# Design review: a minibinder against Terriglobus disulphide bond corrector protein DsbC

Target sequence: MTTNQCILIASLGLLSSTAVSAGQRPYEVVKWSAKVTKSTAASASVGLAATIQDGWHVYALSQPSGGPTPLRITIPTGAPFVLQAPVAETKVTRHDDPTFKMEAVYYLNEVNLVVDVKKQGSAAVDVIPVDVRFQACNDRLCLPPYTAHLTADWKKN

Starting binder sequence: GMSLEELIDYYYQLYFIVQREIQRLERRYEREAEKPYGKKKKKKKKKKLKKLEKMIKAYLRRQYQLWEKLELLEEEEAAA

Backbone model:
């Protein structure tokens, strides 16, 4: 009787545990934030930071054609800011990517980027919107590309 | 009709199904490519690999369409 009970328990556990896992959403595995790190009347440096769940990675800003979706940072259309040429000091972990069969550059554990913006015109604007489009993968699957819609408060510098 | 949350869940399920099928076909392609074929069966191997490649490309196109659909739905969710 004990052996039959152990088999039944193991069978029920397997049936109930695997079918429910639909996979994680990108914002569950990568959590972004944005903050002004220094500013003048007309310009700001915005620090972009992310934490990445263990076992996942986020592809970096530049990738070969036909490879993974690169990280892309933009200012939403209509916002009165202009993104400057890349000046970011970044922590980057580099690995060969067996999935894409090429050298890919991606982040593990965290992302730390700095982007510079300038105001358009003379308007007093307190909030800088920044969009970050990213793709996260682990060893088994990739999540779809996702856009984090971030804001950084100018006055809290 | 379906709620936005239900629609996102539905398309995530489809996406993961398509992704698993791509992985299955890619493994099958690798197994077929590694088989030792004699001189007389080289054409058969090449034809089979081309068929698998065509199937993989079709599923990759479908994965891309699902990426676009999910991005649109998730933008709608963020705006809500």
């Amino acid at each position: 009787m004990t052996t039959n009970q152990c088999i039944l328990i193991a069978s029920l556990g397997l049936l109930s545990s695997t079918a429910v896992s639909a996979g994680q959403r990108p914002y569950e595995v990568v959590k972004w934030s944005a903050k002004v790190t220094k500013s003048t009347a007309a310009s700001a440096s915005v620090g972009l930071a992310a934490t990445i769940q263990d076992g996942w990675h986020v592809y970096a800003l530049s990738q070969p054609s036909g490879g993974p979706t690169p990280l892309r940072i933009t200012i939403p259309t209509g916002a009165p800011f202009v993104l400057q040429a890349p000046v970011a000091e970044t922590k980057v972990t580099r690995h060969d990517d067996p999935t894409f069969k090429m050298e890919a550059v991606y982040y593990l554990n965290e992302v730390n980027l700095v982007v510079d913006v300038k105001k358009q015109g003379s308007a007093a604007v307190d909030v800088i919107p920044v969009d970050v489009r990213f793709q996260a993968c682990n060893d088994r699957l990739c999540l779809p590309p996702y856009t984090a819609h971030l804001t950084a408060d100018w006055k809290k510098n | 009709g379906m709620s936005l949350e239900e629609l996102i869940d539905y398309y995530y399920q489809l996406y993961f199904i398509v992704q698993r099928e791509i992985q299955r076909l890619e493994r099958r392609y690798e197994r077929e490519a590694e088989k030792p074929y004699g001189k007389k069966k080289k054409k058969k191997k090449k034809k089979k690999l081309k068929k698998l490649e065509k199937m993989i490309k079709a599923y990759l196109r479908r994965q891309y369409q699902l990426w676009e659909k999910l991005e649109l739905l998730e933008e709608e969710e963020a705006a809500a």

All structures and binding effects described here were predicted by computation, not measured.

## F16M+Q19Y+E71Y+E74D

In the starting design, the first baseline, binder Phe16 lay against target Gly23, Leu141 and Leu143, while Gln19 touched target Leu141 and hydrogen-bonded to the Cys142 backbone. Binder Glu71 and Glu74 formed salt bridges with target Arg133 and Arg25, respectively.

With all four mutations, predicted affinity fell sharply. The mutant could not be placed reliably on the target, and no single mutation could be blamed.

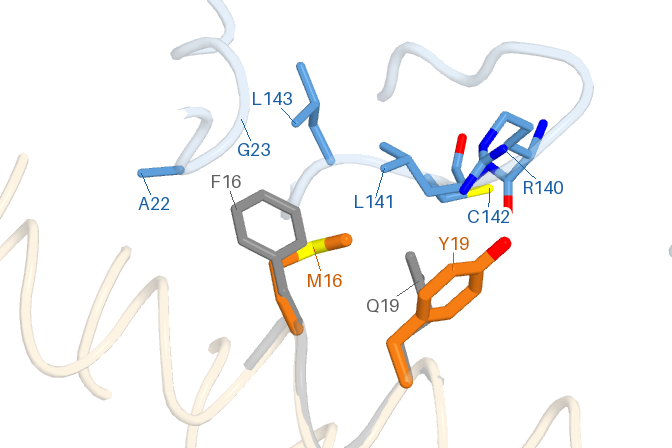
Q19Y and F16M overlaid on the baseline pose, with old side chains gray, new ones orange, and target residues, including Leu141, Cys142 and Leu143, blue. Only one of the repeated predictions is pictured each time, with dashes for its possible hydrogen bonds; the text counts only contacts that most of the models share.

## Q19D

This mutation shortened and charged Gln19, the helix 1 side chain bonded to the backbone of target Cys142.

Taken alone, Q19D was predicted to bind less tightly than the baseline. Asp19 still touched target Leu141, but the hydrogen bond disappeared and the binder shifted. Aspartate probably lacked the reach or the donor group for that bond.

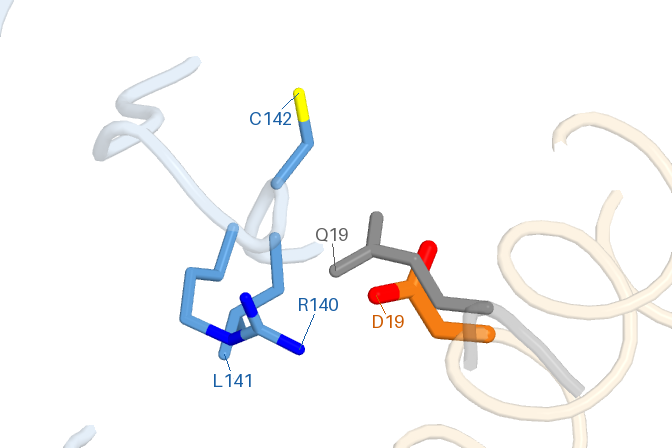
Q19D beside target Arg140, Leu141 and Cys142.

## Q13L+F16D+E75R+E77H

Binder Gln13 had no stable contact, Phe16 covered target Leu141 and Leu143, Glu75 hydrogen-bonded to target His149, and Glu77 paired with target Arg25.

This mutant ended up binding worse in the prediction. In a shifted pose, Leu13 and Asp16 only grazed the target, while Arg75 and His77 found no lasting partners. A carboxylate plausibly suited the leucine patch poorly, although its effect was not isolated.

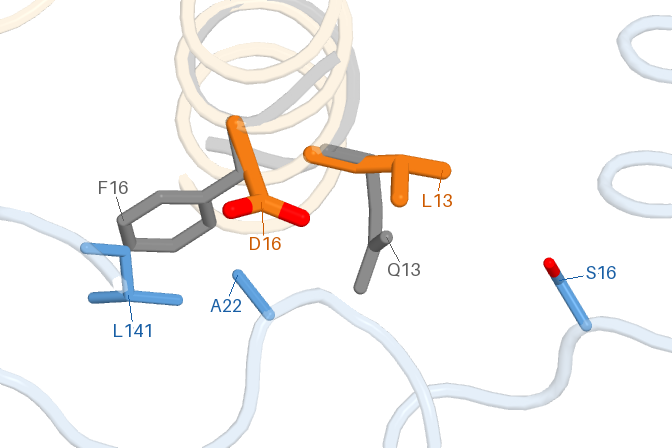
F16D and Q13L near target Ser16, Ala22 and Leu141, with the baseline overlaid on the new pose.

## L70Y+E71N+E75T+E77D

On binder helix 2, Leu70 rested on target Pro144, and Glu71, Glu75 and Glu77 engaged target Arg133, His149 and Arg25, respectively.

The predicted call was a large reduction in binding. The binder moved, and although Tyr70 kept contact with target Pro144, the other three positions disengaged. Their shorter side chains may have been unable to span the gap.

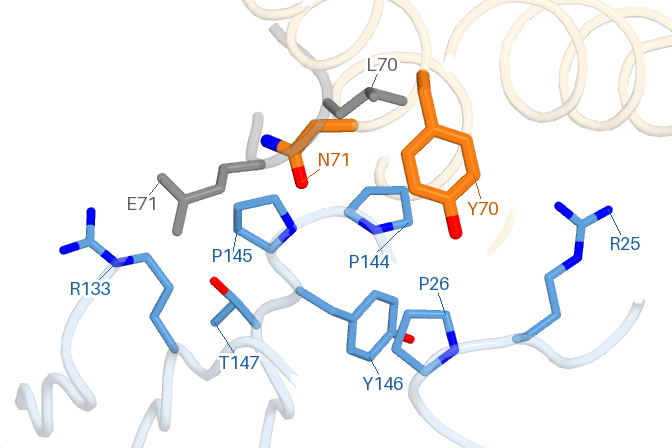
L70Y and E71N with target residues including Arg133, Pro144 and Pro145.

## I8W+F16L+W67N+E71Y

Binder Ile8 brushed target Arg25, and Phe16 sat on the target's leucine patch. Binder Trp67 covered target Gln135, Pro144 and Pro145, while Glu71 paired with target Arg133.

The computed change in binding was a decrease. In the altered pose, Trp8 reached target Arg25, Pro26, Tyr27 and Tyr146, but Leu16 lost contact. Asn67 retained only target Pro145, and Tyr71 leaned on target Arg133 without a salt bridge. The added packing apparently did not offset the losses.

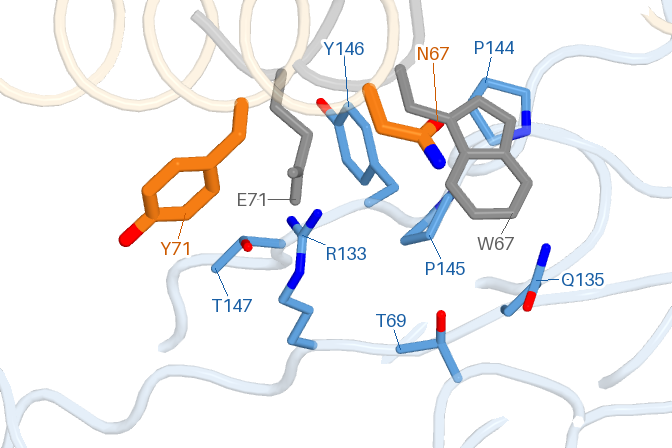
W67N and E71Y near target Arg133, Gln135, Pro144 and Pro145.

## Y64K

Tyr64, on binder helix 2, had no persistent contact with the target.

Against the baseline, the lysine mutant was predicted to bind tighter, and Y64K was carried forward. Lys64 made no stable contact either. Binder Tyr12 gained target Pro26, while Tyr15 lost target Cys142 and Trp67 lost target Gln135. These contacts did not explain the gain.

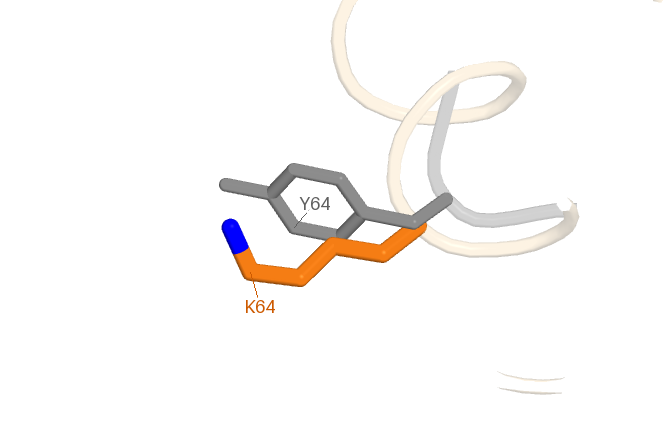
Y64K, with no target residue near enough to draw.

## E77Q

This mutation removed the charge from binder Glu77, which formed a salt bridge with target Arg25.

With E77Q, predicted affinity dropped far below the Y64K baseline. Gln77 disengaged and the binder shifted. Target Arg25 also lost binder Glu74 and paired with Asp9 instead, while binder Gln19 stopped packing against target Leu141 and Cys142. This wider rearrangement may explain the large cost of a conservative change.

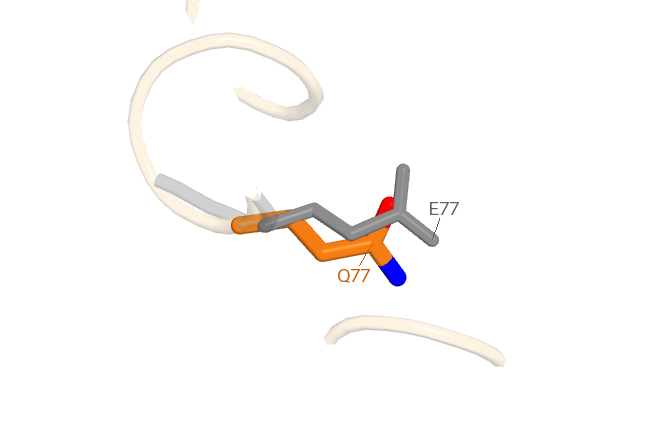
E77Q with the baseline overlaid on the new pose and no target residue within drawing range.

## E77D

Here binder Glu77, the partner of target Arg25, kept its charge but lost one methylene.

On its own, E77D was expected to bind less tightly than the baseline. Asp77 held no contact, and target Arg25 again traded binder Glu74 for Asp9. The penalty was smaller than with glutamine, suggesting that both charge and length mattered in this baseline.

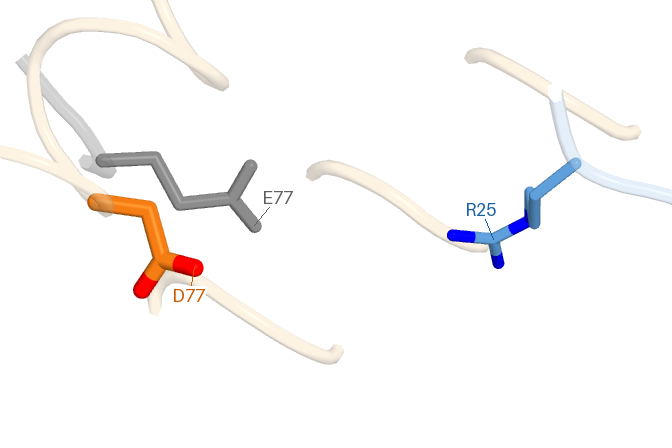
E77D beside target Arg25.

## E74L

Binder Glu74 formed a salt bridge with target Arg25 and lay against Tyr146.

With leucine there, the modelled binder ended up binding far worse. Leu74 touched target Arg25, Pro26, Pro144 and Tyr146, but the pose changed, separating binder Tyr12 from target Pro26 and binder Phe16 from target Leu143. Local packing may have come at the expense of helix 1.

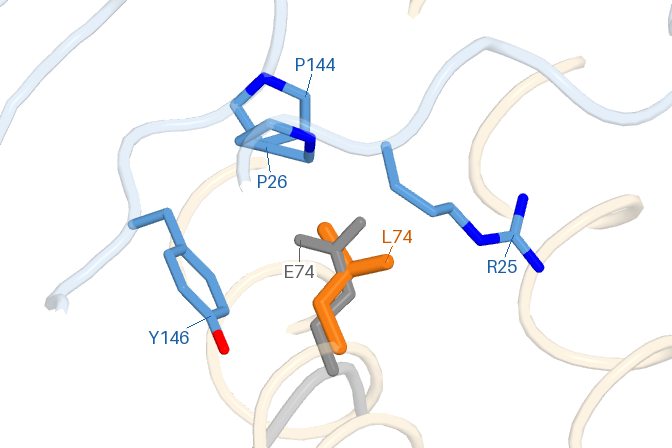
E74L among target Arg25, Pro26, Pro144 and Tyr146, with the baseline overlaid on the new pose.

## E74Y

An aromatic ring replaced the same binder glutamate, which contacted target Arg25 and Tyr146.

The predicted call was essentially unchanged binding, and the baseline stayed. Tyr74 kept contact with target Tyr146. In the shifted pose, target Arg25 paired with binder Asp9 in place of residues 74 and 77, and binder Tyr12 and Tyr15 gained hydrogen bonds to the target backbone. Lost charge alone therefore seemed unlikely to explain the leucine result.

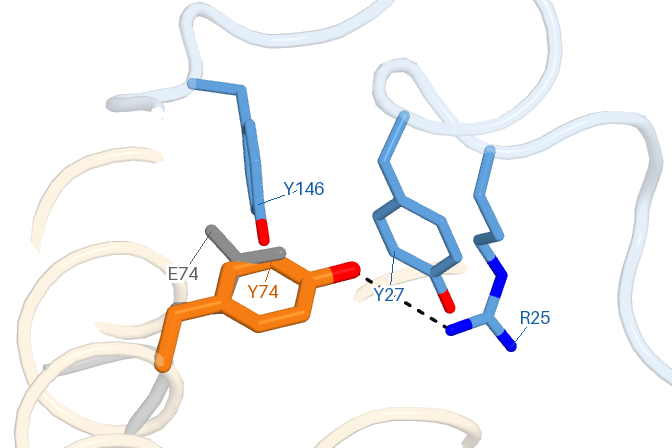
E74Y near target Arg25, Tyr27 and Tyr146, with the baseline overlaid on the new pose.

## Y12F+Q23E+E71K+E77D

Binder Tyr12 nestled against target Arg25, Pro26 and Pro144, and Gln23 bonded to the backbone of target Arg140. Binder Glu71 and Glu77 paired with target Arg133 and Arg25.

The computed change in binding was a steep decrease, and no dependable pose emerged. Lys71 may have repelled target Arg133, and E77D had already been unfavorable alone, but the individual contributions remained unresolved.

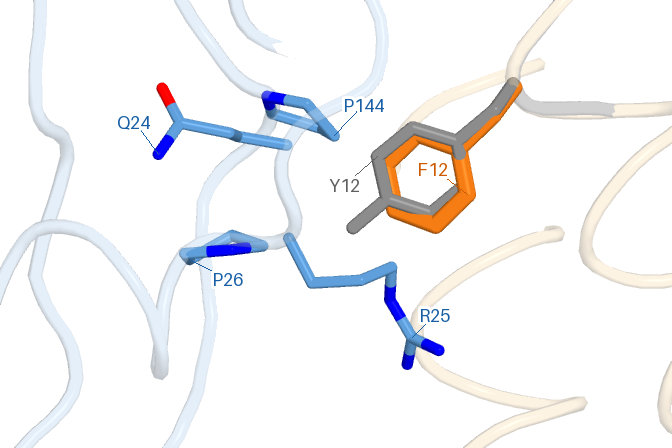
Y12F overlaid on the baseline pose near target Gln24, Arg25, Pro26 and Pro144.

## Y15E+F16M+E30G+E75K

Binder Tyr15 and Phe16 shared target Leu143, with Tyr15 also touching target Pro144. Binder Glu30 paired with target Lys101, and Glu75 bonded to target His149.

Against the baseline, this mutant was predicted to bind more weakly. The binder moved, and of the four new residues only Glu15 held a contact, with target Pro144. Lost aromatic packing and a helix-destabilizing glycine could both have contributed.

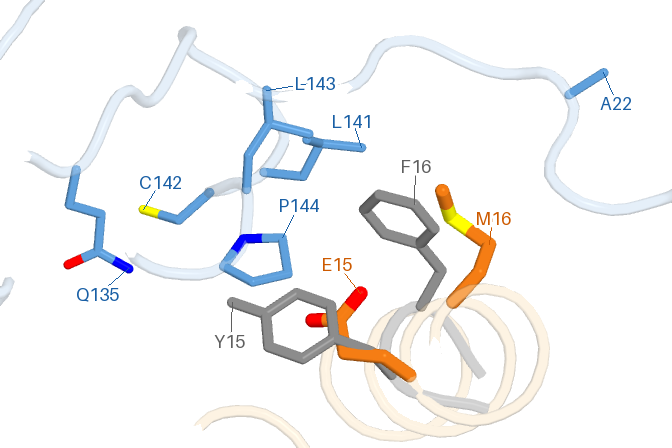
Y15E and F16M near target Leu141, Cys142, Leu143 and Pro144.

## Q23H+L60I+W67Y+A78Y

Binder Gln23 bonded to the backbone of target Arg140, and Leu60 had no regular partner. Binder Trp67 lay on target Arg133 and Pro145, while Ala78 just reached target His149.

This mutant ended up binding better in the prediction, and all four mutations joined Y64K in the baseline. His23 grazed target Arg140 and Leu141, Ile60 stayed unengaged, Tyr67 kept target Pro145, and Tyr78 settled against target His149. As the pose shifted, target Arg25 exchanged binder Glu74 and Glu77 for Asp9, and binder Tyr15 regained its bond to target Cys142. The new ring at position 78 may have helped, but no mutant tested it alone.

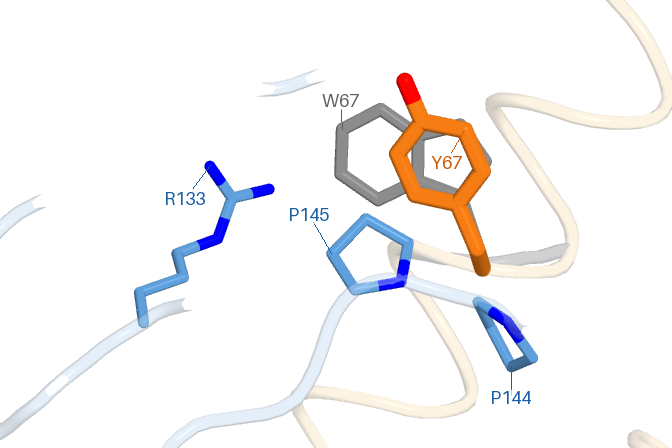
W67Y near target Arg133, Pro144 and Pro145, with the previous binder overlaid on the new pose.

## L7Q

Leu7, on binder helix 1, made no sustained contact with the target.

With L7Q, predicted affinity held steady, and the mutation was not retained. Gln7 also stayed off the interface, which probably explained the tolerance, although binder Phe16 picked up target Leu141.

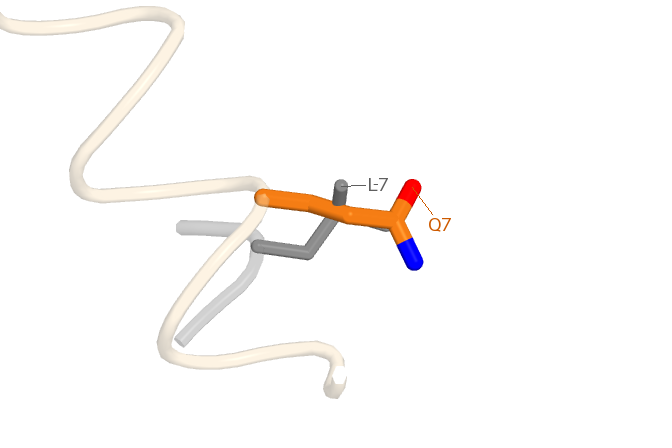
L7Q, with no target residue close enough to show.

## E71H

This mutation replaced binder Glu71, the salt-bridge partner of target Arg133.

Taken alone, E71H was expected to bind about as tightly as the baseline, which kept Glu71. His71 hydrogen-bonded to target Arg133 and lay against it, apparently compensating for the lost charge pair.

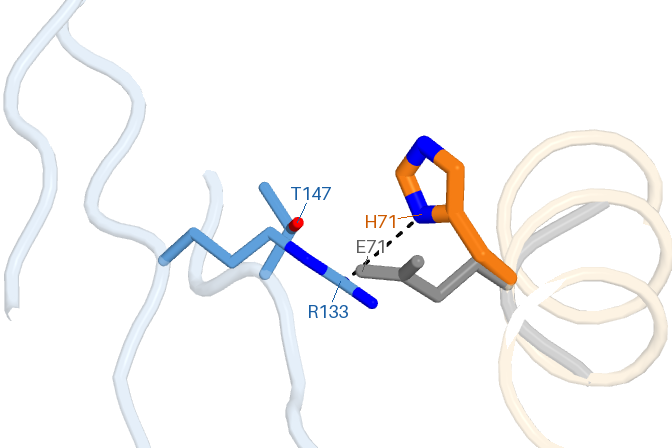
E71H beside target Arg133 and Thr147, with the baseline overlaid on the new pose.

## Y12K

The ring of binder Tyr12 contacted target Arg25, Pro26 and Pro144.

The predicted call for lysine was greatly reduced binding, with no reliable placement on the target. The mutation probably removed a flat surface suited to the prolines while bringing positive charge close to the arginine.

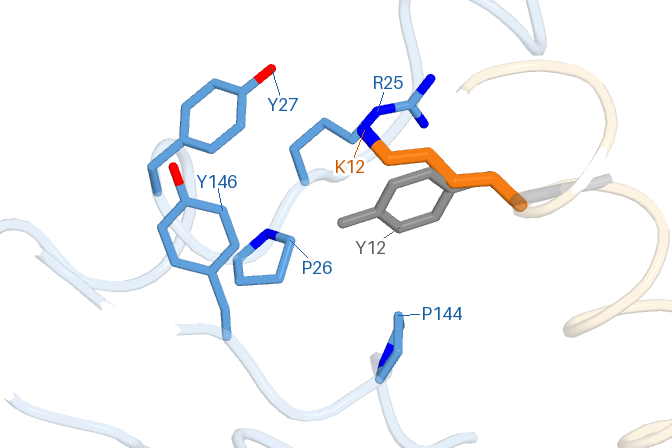
Y12K overlaid on the baseline pose near target Arg25, Pro26 and Pro144.

## Q23H+L60I+Y64K+W67Y+A78Y

The best design carried these five mutations. It had a confidently modelled interface and was predicted to bind far better than the start.

Final sequence: GMSLEELIDYYYQLYFIVQREIHRLERRYEREAEKPYGKKKKKKKKKKLKKLEKMIKAYIRRQKQLYEKLELLEEEEYAA

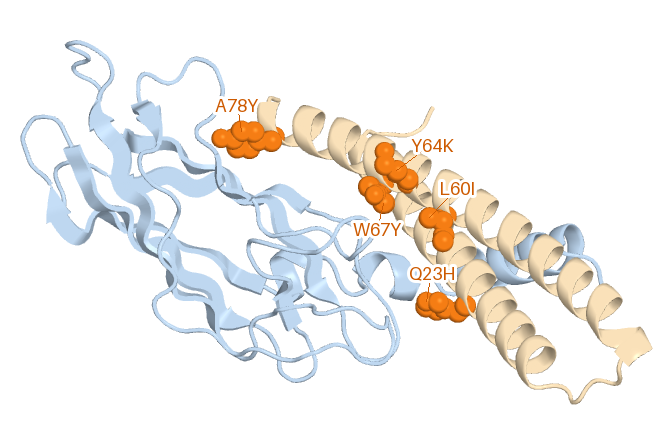
The final complex, with the target pale blue, the binder pale orange and the mutated side chains as orange spheres.

The predictions favored aromatic and nonpolar cover for the target's Leu141–Pro145 loop. On binder helix 1, Tyr12 spanned target Pro26 and Pro144, Tyr15 and Phe16 covered target Leu143, and Tyr15 and Gln19 hydrogen-bonded to the backbone of target Cys142. On helix 2, Tyr67 and Leu70 met target Pro145 and Pro144.

Around this core, the favored models gave target Arg133 a polar partner, glutamate or histidine at binder position 71, and target His149 both Glu75 and Tyr78. Target Arg25 took an acidic partner, finally binder Asp9, though that pairing also appeared in mutants predicted to be weaker. Binder position 74 accepted glutamate or tyrosine against target Tyr146, and Lys64 helped for unexplained reasons.

The clearest binder changes to avoid, each predicted to weaken binding alone, were lysine at 12, aspartate at 19 and, in the Y64K baseline, leucine at 74 and glutamine or aspartate at 77.